# Fitting a nanobody to a largely nonpolar face of UDP-glucose 4-epimerase

This site asks a binder to cover an uneven spread of aliphatic and aromatic side chains, on both helices and strands, while accommodating the polar groups scattered among them. The target is UDP-glucose 4-epimerase from Bacteroidota, possibly a single domain of it, and the binder is a nanobody.

Target sequence: MNKANILVTGGLGYIGSHTSVELINNGYNVTIVDSLINSEKFILERIEKITGKKIPFYEFDITNYKKTSECFKENNFDFVIHFAALNQLMSQLNILIST

Starting nanobody: QVQLQESGGGLVQAGGSLRLSCAASGRTSGISLMGWFRQAPGKEREFVATIILLVGLAYYTDSVKGRFTISRDNAKNTVYLQMNSLKPDDTAVYYCAALISFTDDDVNLPTYFYWGQGTQVTVSS

Computed backbone of the complex, before any changes:
């Protein structure tokens, strides 16, 4: 049972971090990309503690063409889950004024 | 290209239930998640629920937690939204959405949001 290689963008955000844990626990190889604009690096340590796995991490904005290209050349990703794009969409549609 | 076809909307009394379906067709192999958004008259489209197809993990907006359940049938490329304990505030057009990212384009990480045409849900008091 060799596992697919999954790139998770926005992987230190709320949805991304919970999904990364579940992917790892189901035997997938997860690599995280996060710009840390709306997330904290300590979340990576929490994921690693919960799963018992070291997780490859890249800190950059996925719109950075050079860094994105380099990341893809260093890895053989089978799937991408682009939570950075989903988070942006949800922010545009579901932004609530603070209650 | 991906096409999304919603069904299952309708008129129901408060406290009732409906089950929405969304079938995906076309180039579905890159779909990483599917979900539901809704738009009430005069309001912005808002997130309702999503499911991560690889692992079946689901996420919900707070106002529907405990009442709505998203589920998947990967063999049919279909997701469902079971809506229980419906309230008048749930009245909206419900849109299916799918997120696709391709791994073979190395420059822009092209990501596509696809939307269905929407299905009307009306909850009467």
């Amino acid at each position: 049972m060799n596992k697919a290689n999954i790139l998770v963008t926005g992987g230190l955000g709320y949805i991304g971090s919970h999904t990364s844990v579940e992917l790892i626990n189901n035997g997938y190889n997860v690599t995280i990309v996060d710009s840390l604009i709306n997330s904290e690096k300590f979340i990576l340590e929490r994921i690693e503690k919960i799963t018992g796995k070291k997780i490859p991490f890249y800190e950059f904005d996925i719109t950075n063409y050079k860094k994105t290209s380099e990341c893809f050349k260093e890895n053989n990703f089978d799937f991408v889950i682009h939570f950075a794009a989903l988070n942006q969409l949800m922010s545009q549609l579901n932004i609530l004024i603070s209650t | 290209q991906v096409q999304l076809q919603e069904s299952g909307g309708g008129l129901v009394q408060a406290g009732g239930s409906l089950r929405l379906s969304c079938a995906a067709s076309g180039r579905t192999s890159g779909i990483s998640l599917m979900g539901w958004f809704r738009q009430a008259p005069g309001k912005e489209r808002e997130f309702v629920a999503t499911i991560i197809l690889l692992v079946g993990l689901a996420y919900y907006t707070d106002s529907v937690k405990g009442r709505f359940t998203i589920s998947r049938d990967n063999a049919k490329n279909t997701v469902y939204l079971q809506m229980n304990s419906l309230k008048p505030d749930d009245t909206a057009v419900y849109y299916c959405a799918a997120l696709i990212s391709f791994t073979d384009d190395d420059v822009n990480l092209p990501t596509y949001f696809y939307w269905g045409q929407g299905t009307q849900v009306t909850v009467s008091s």

All structures and effects on binding described here are computational predictions, not measurements. Numbering runs sequentially along each chain rather than following an antibody scheme. Each trial edits the reference, meaning the best nanobody so far, and is compared with it.

## Trial 1: p.Tyr59Arg/p.Thr103Asp

In the starting nanobody, CDR2 Tyr59 lies against target Ile15 and His18 and hydrogen-bonds to Thr19 and the Ile15 backbone. CDR3 Thr103 rests on target Phe79 and Val80. With arginine and aspartate in their places, the design comes out far behind in the prediction. No reliable pose emerges. Lost hydrogen bonds or the burial of either new charge could be responsible.

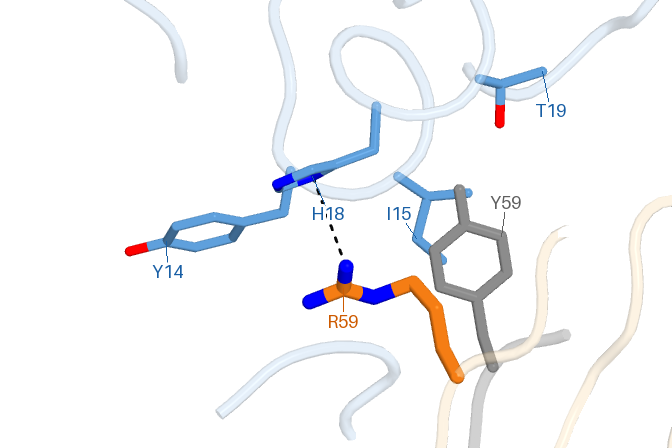
The p.Tyr59Arg edit beside target Tyr14, Ile15, His18 and Thr19, with the old side chain gray, the new one orange and target residues blue. Each close-up shows one of several predicted models, with close polar atoms joined by dashes; the text goes by what most predictions agree on, which may be fewer bonds.

## Trial 2: p.Leu54Tyr

Leu54 in CDR2 contacts target Leu23 and Phe79. Tyrosine here is computed to be strongly unfavorable. It keeps target Phe79, reaches Ile81 and makes a backbone hydrogen bond to Tyr28, but leaves Leu23. The longer, flatter side chain probably fits this nonpolar patch less well.

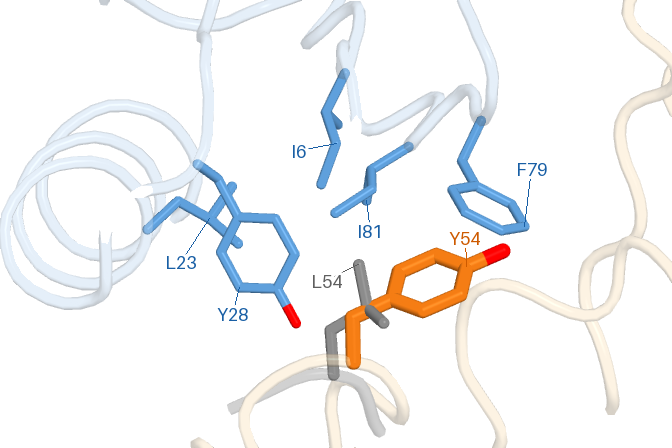
The p.Leu54Tyr edit among target Ile6, Leu23, Tyr28, Phe79 and Ile81.

## Trial 3: p.Leu33Phe

CDR1 Leu33 sits against target Phe83. Enlarging it to phenylalanine underperforms in silico. The ring retains that contact and adds target Ile81 and Leu86, so the contacts alone do not explain the loss, although crowding is possible.

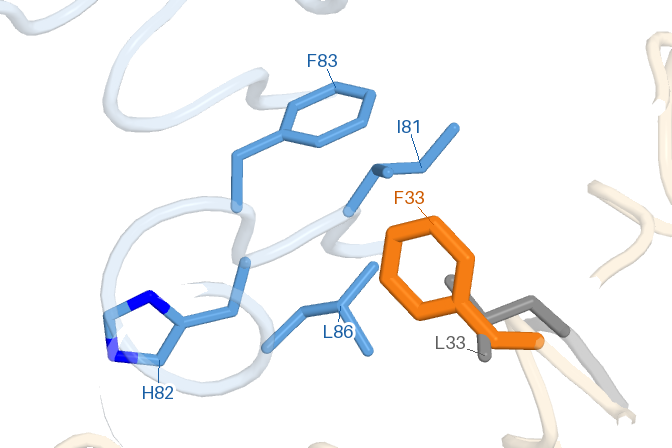
The p.Leu33Phe edit near target Ile81, His82, Phe83 and Leu86.

## Trial 4: p.Leu57Phe/p.Phe113Trp

CDR2 Leu57 touches target Thr19 and Glu22, while CDR3 Phe113 covers the target's helical Ala85, Leu86 and Leu89. The bulkier pair comes out behind in the prediction. Phe57 only grazes target Thr19, and Trp113 loses target Ala85, suggesting that one or both rings sit awkwardly.

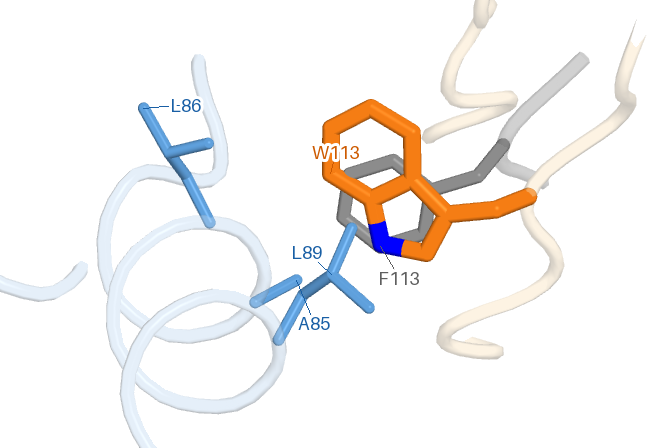
The p.Phe113Trp edit against target Ala85, Leu86 and Leu89.

## Trial 5: p.Ile52Tyr/p.Phe113Met

CDR2 Ile52 bridges target Thr19 and Phe83, and Phe113 lies on the target helix around Leu86. Substituting tyrosine and methionine underperforms badly in silico. The complex cannot be placed with confidence, so excess bulk at 52 and loss of the ring at 113 are only candidate explanations.

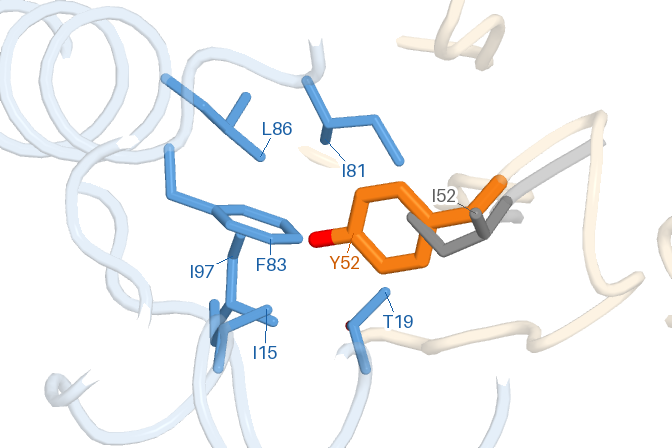
The p.Ile52Tyr edit with target residues including Thr19, Ile81 and Phe83.

## Trial 6: p.Ile31Met/p.Thr103Ile

CDR1 Ile31 has no stable target contact, whereas Thr103 meets the target strand at Phe79 and Val80. This pair of edits comes out ahead in the prediction and becomes the reference. Met31 just brushes target Phe79. Ile103 keeps the strand contacts and extends to target Phe72, Phe77 and Asp78. Replacing a hydroxyl with hydrocarbon beside aromatic rings plausibly helps, though neither edit is tested alone.

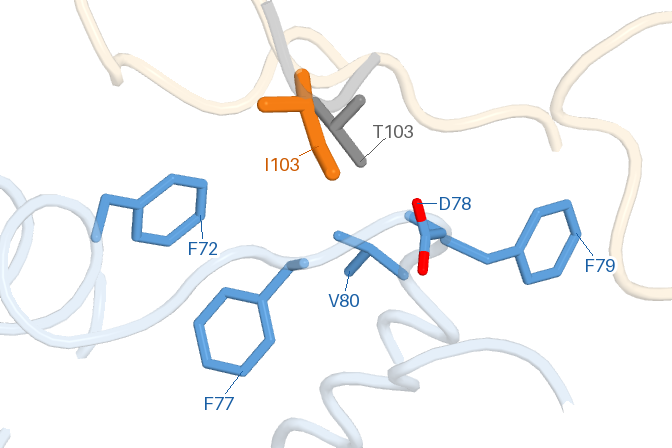
The p.Thr103Ile edit among target Phe72, Phe77, Asp78, Phe79 and Val80.

## Trial 7: p.Asp105Thr/p.Val107Asn

Within CDR3, Asp105 makes no lasting contact, and Val107 lies on target Thr68, Ser69 and Phe72. The combination is computed to be favorable, and both edits are carried forward. Thr105 still has no steady partner, while Asn107 retains target Ser69 and Phe72. These contacts offer no clear explanation; removing a charge or placing an amide near serine might contribute.

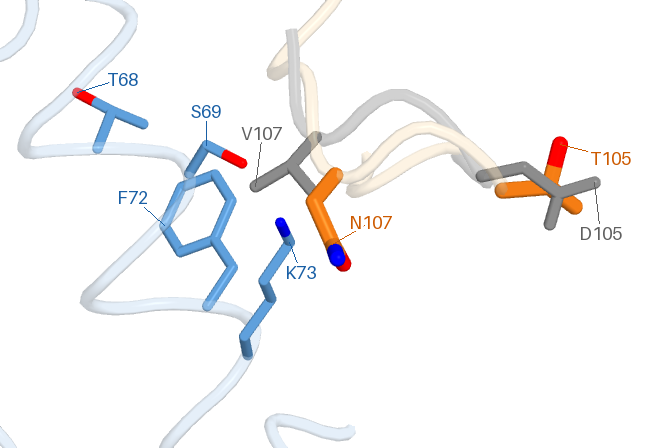
The p.Asp105Thr/p.Val107Asn edits with target Thr68, Ser69, Phe72 and Lys73.

## Trial 8: p.Phe102Gly

Phe102 in CDR3 has no consistent partner on the target. Reducing it to glycine puts the design behind in the prediction. Glycine has no partner either, so the cost may be indirect, perhaps through a more flexible loop.

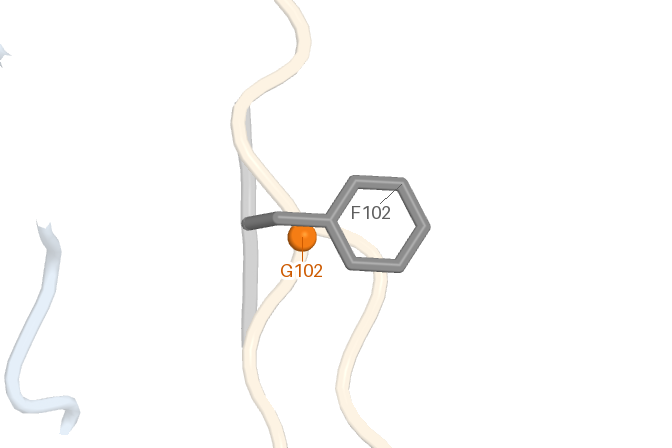
The p.Phe102Gly edit, with no target residue close enough to draw.

## Trial 9: p.Leu99Glu

CDR3 Leu99 only skims target His82 in the reference. Glutamate leaves the prediction essentially unchanged and is not kept. It rests against that histidine and hydrogen-bonds to its backbone, a gain that the cost of desolvating a carboxylate may cancel.

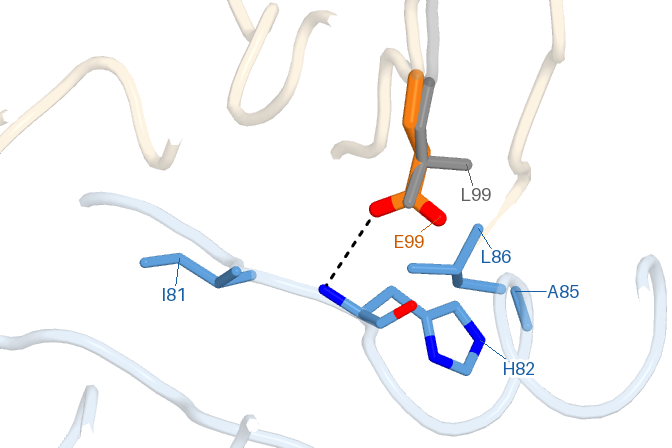
The p.Leu99Glu edit near target Ile81, His82, Ala85 and Leu86.

## Trial 10: p.Val55His

Val55 in CDR2 leans on the target helix at Glu22 and Leu23. Histidine underperforms by a wide margin in silico. It keeps target Leu23, touches Tyr28 and hydrogen-bonds to Asn26, but leaves Glu22. Neighboring binder Leu54 also loses target Leu23, suggesting that the polar ring disturbs the loop's fit more than its hydrogen bond repays.

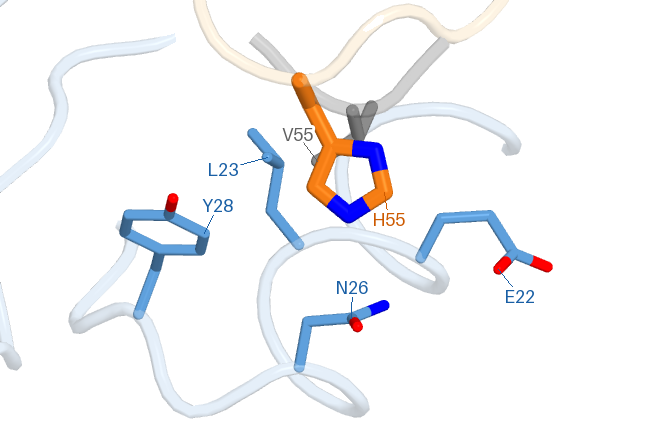
The p.Val55His edit beside target Glu22, Leu23, Asn26 and Tyr28.

## Trial 11: p.Leu33Asp/p.Leu57Tyr

The reference's Leu33 contacts target Phe83 and Leu86, and its Leu57 contacts target Glu22. Aspartate and tyrosine together are computed to be unfavorable. Tyr57 adds target His18, but Asp33 only grazes target Ile81, Phe83 and Leu86. Charge among these nonpolar residues is a likely liability, though its effect is not isolated.

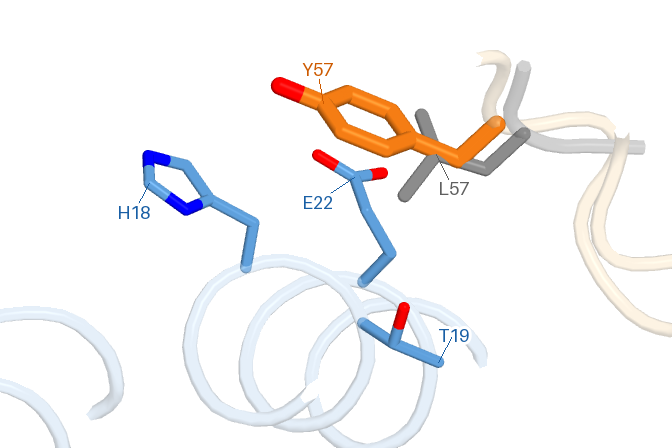
The p.Leu57Tyr edit alongside target His18, Thr19 and Glu22.

## Trial 12: p.Ser101Ala/p.Ile103Asp

CDR3 Ser101 touches target His82, and Ile103 nestles against target Phe72, Phe77 and Val80. The edited design falls far behind in the prediction. Ala101 preserves the histidine contact, whereas Asp103 loses all steady contact. This fits a preference for hydrocarbon at 103, without excluding an effect from 101.

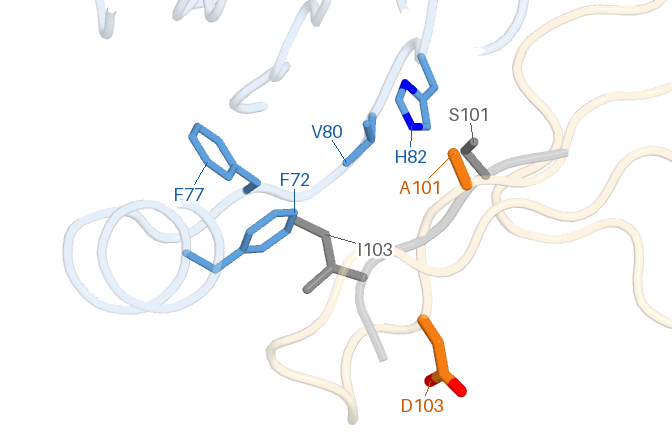
The p.Ser101Ala/p.Ile103Asp edits with target Phe72, Phe77, Val80 and His82.

## Trial 13: p.Ile52Leu/p.Thr111Tyr

Binder Ile52 spans target Thr19 and Phe83, while CDR3 Thr111 meets target His82. The two edits are computed to be highly unfavorable. Leu52 trades both partners for target Ile81, and Tyr111 adds target Ala85. Leucine and isoleucine are the same size, so branching may matter at 52, although the added bulk at 111 could also be responsible.

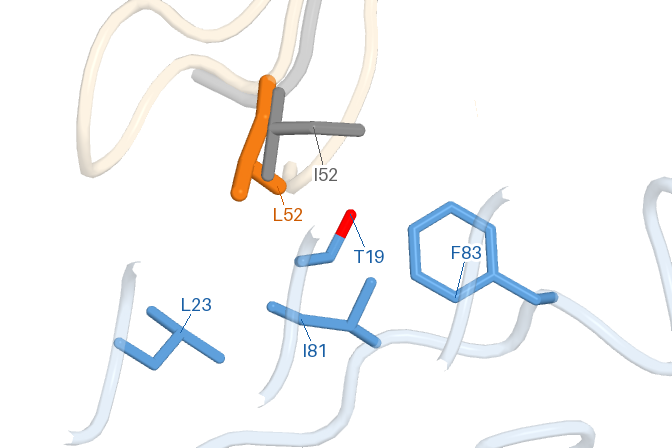
The p.Ile52Leu edit among target Thr19, Leu23, Ile81 and Phe83.

## Trial 14: p.Leu54Phe/p.Phe113Tyr

Binder Leu54 now touches target Ile6, Leu23 and Tyr28, and Phe113 still covers target Ala85, Leu86 and Leu89. In silico, this variant greatly underperforms. Phe54 exchanges target Leu23 for Phe79, while Tyr113 hydrogen-bonds to the target's Ala85 backbone but loses Leu86. Both rings tried at 54 give up the same leucine contact, hinting at a shape mismatch, but either edit may contribute here.

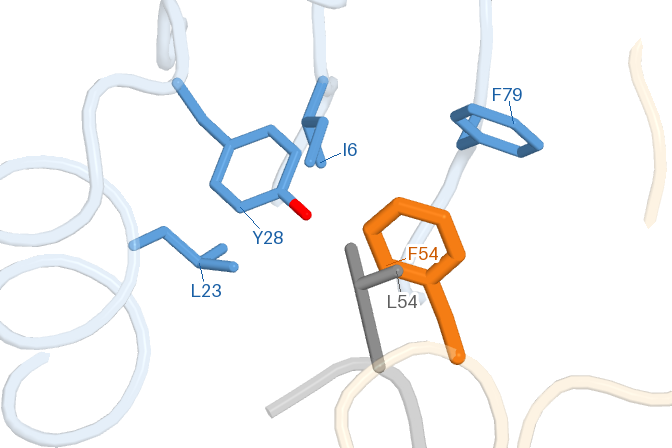
The p.Leu54Phe edit near target Ile6, Leu23, Tyr28 and Phe79.

## Trial 15: p.Leu54Arg/p.Phe113Leu

The same binder positions, facing the target patches around Leu23 and Leu86, receive arginine and leucine. The result comes out behind in the prediction. Arg54 touches target Leu23, Tyr28 and Phe79, perhaps through its aliphatic stem, but loses Ile6. Leu113 leaves the phenylalanine's partners for target Met90. Poorer nonpolar packing at either position could account for the decline.

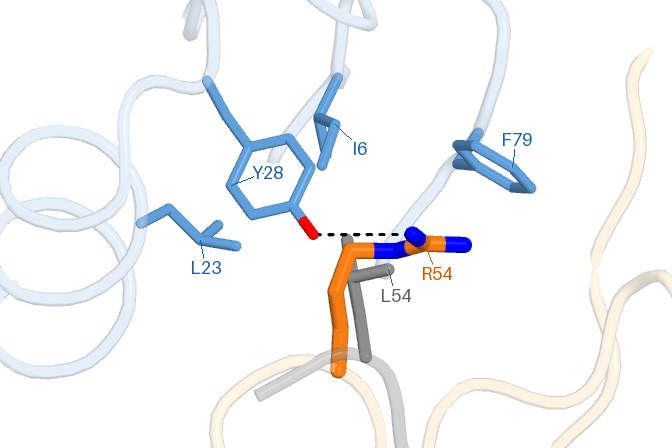
The p.Leu54Arg edit with target Ile6, Leu23, Tyr28 and Phe79.

## Trial 16: p.Leu33Ile/p.Thr111Ser

Binder Leu33 rests on target Phe83 and Leu86, and Thr111 on target His82. The variant runs about level in silico, so the reference stands. Ile33 contacts target Ile81 and Phe83, while Ser111 lightly touches target His82 and Ala85. Preserving each side chain's chemical character probably makes the pair tolerable.

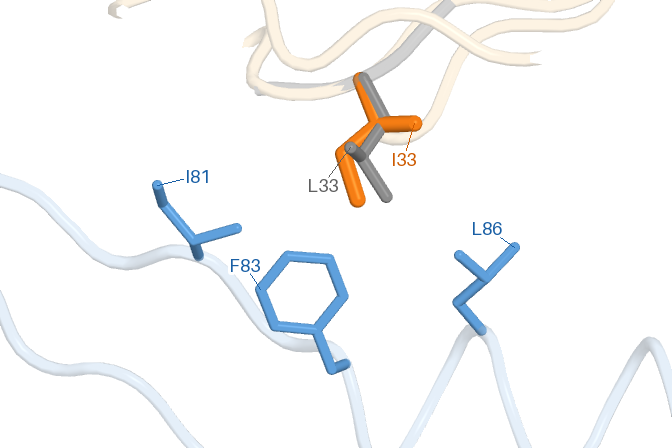
The p.Leu33Ile edit beside target Ile81, Phe83 and Leu86.

## Trial 17: p.Ser32Thr/p.Leu57Arg

CDR1 Ser32 lies against target Phe79 and Ile81, and Leu57 against target Glu22. This combination is computed to be unfavorable. Thr32 adds a hydrogen bond to the target's Val80 backbone, and Arg57 forms a salt bridge with target Glu22. These gains may not repay desolvation or the packing lost elsewhere, as binder Leu54 leaves target Tyr28 and binder Phe113 leaves target Leu86.

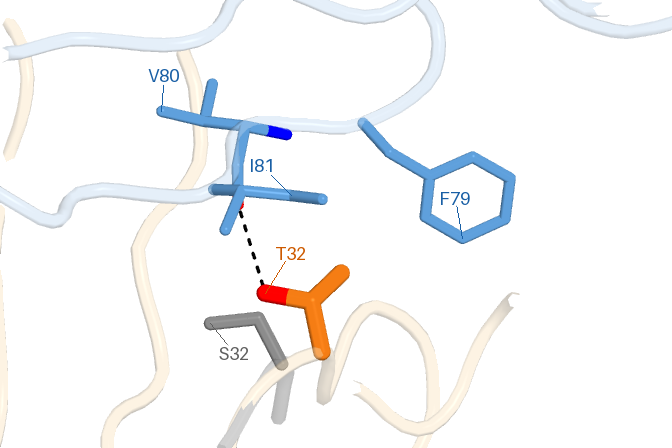
The p.Ser32Thr edit against target Phe79, Val80 and Ile81.

## Trial 18: p.Ile52Arg/p.Leu109Ile

Binder Ile52 contacts target Thr19 and Phe83, while CDR3 Leu109 sits among target Ile62, Phe72, Val80 and His82. With both replaced, the design comes out far behind in the prediction. There is no dependable pose from which to read contacts. A long, charged residue at 52 is a plausible cause, but altered branching at 109 may also matter.

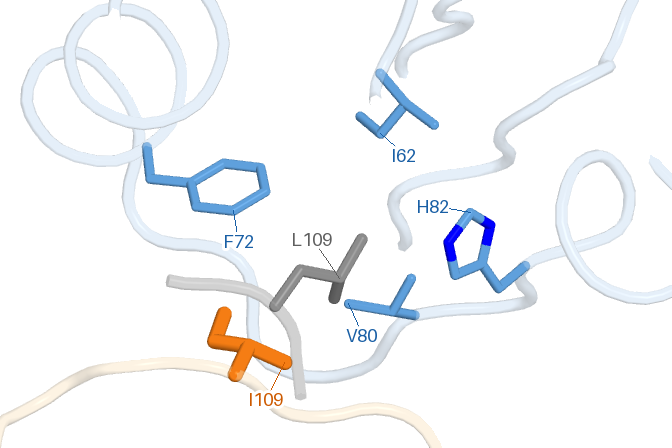
The p.Leu109Ile edit, laid onto the reference's pose, among target Ile62, Phe72, Val80 and His82.

## Trial 19: p.Gly56Ser

Gly56 in CDR2 makes no persistent contact with the target. Serine outperforms it in silico and is kept. Ser56 has no steady partner either, so direct contacts do not explain the gain. It may restrain the loop that presents binder Leu54, Val55 and Leu57.

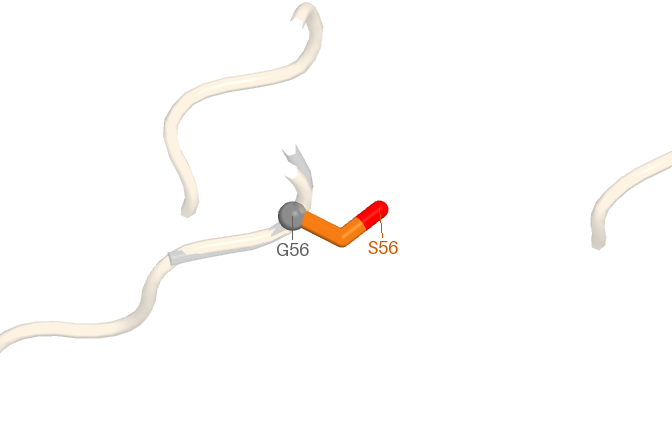
The p.Gly56Ser edit, with no target residue near enough to show.

## The resulting design

The best design carries p.Ile31Met/p.Gly56Ser/p.Thr103Ile/p.Asp105Thr/p.Val107Asn. It comes out far ahead of the starting nanobody in the prediction, with a confidently modeled interface.

Final nanobody: QVQLQESGGGLVQAGGSLRLSCAASGRTSGMSLMGWFRQAPGKEREFVATIILLVSLAYYTDSVKGRFTISRDNAKNTVYLQMNSLKPDDTAVYYCAALISFIDTDNNLPTYFYWGQGTQVTVSS

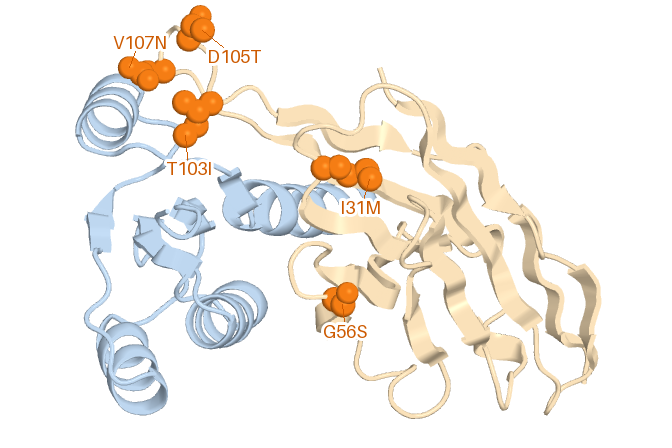
The whole final complex, with the target pale blue, the binder pale orange and side chains that differ from the start as orange spheres.

## What this target wants from a binder

In CDR2, the predictions favor aliphatic side chains: Ile52 against target Thr19 and Phe83, Leu54 against target Ile6, Leu23 and Tyr28, and Val55 and Leu57 along the helix around target Glu22. Binder Tyr59 adds hydrogen bonds to target Ile15 and Thr19.

In CDR3, they favor hydrophobic Ile103 and Leu109 around target Phe72, with Asn107 alongside, and Phe113 on target Ala85, Leu86 and Leu89. The evidence for these positions, as for 52, 57 and 59, comes from paired edits. Framework Phe37, Phe47 and Trp115, never edited, provide aromatic cover for target Leu89, Met90 and Leu93. The predictions also favor an aliphatic residue at binder position 33 and, away from direct contact, Ser56 and Phe102 over glycine.

The clearest things to avoid, each computed to be unfavorable alone, are tyrosine at 54, histidine at 55, phenylalanine at 33 and glycine at 102. Paired edits also argue against charge at 33, 52, 54, 57, 59 and 103. On this surface, the predictions favor preserving a close nonpolar fit over gaining a hydrogen bond or salt bridge at its expense.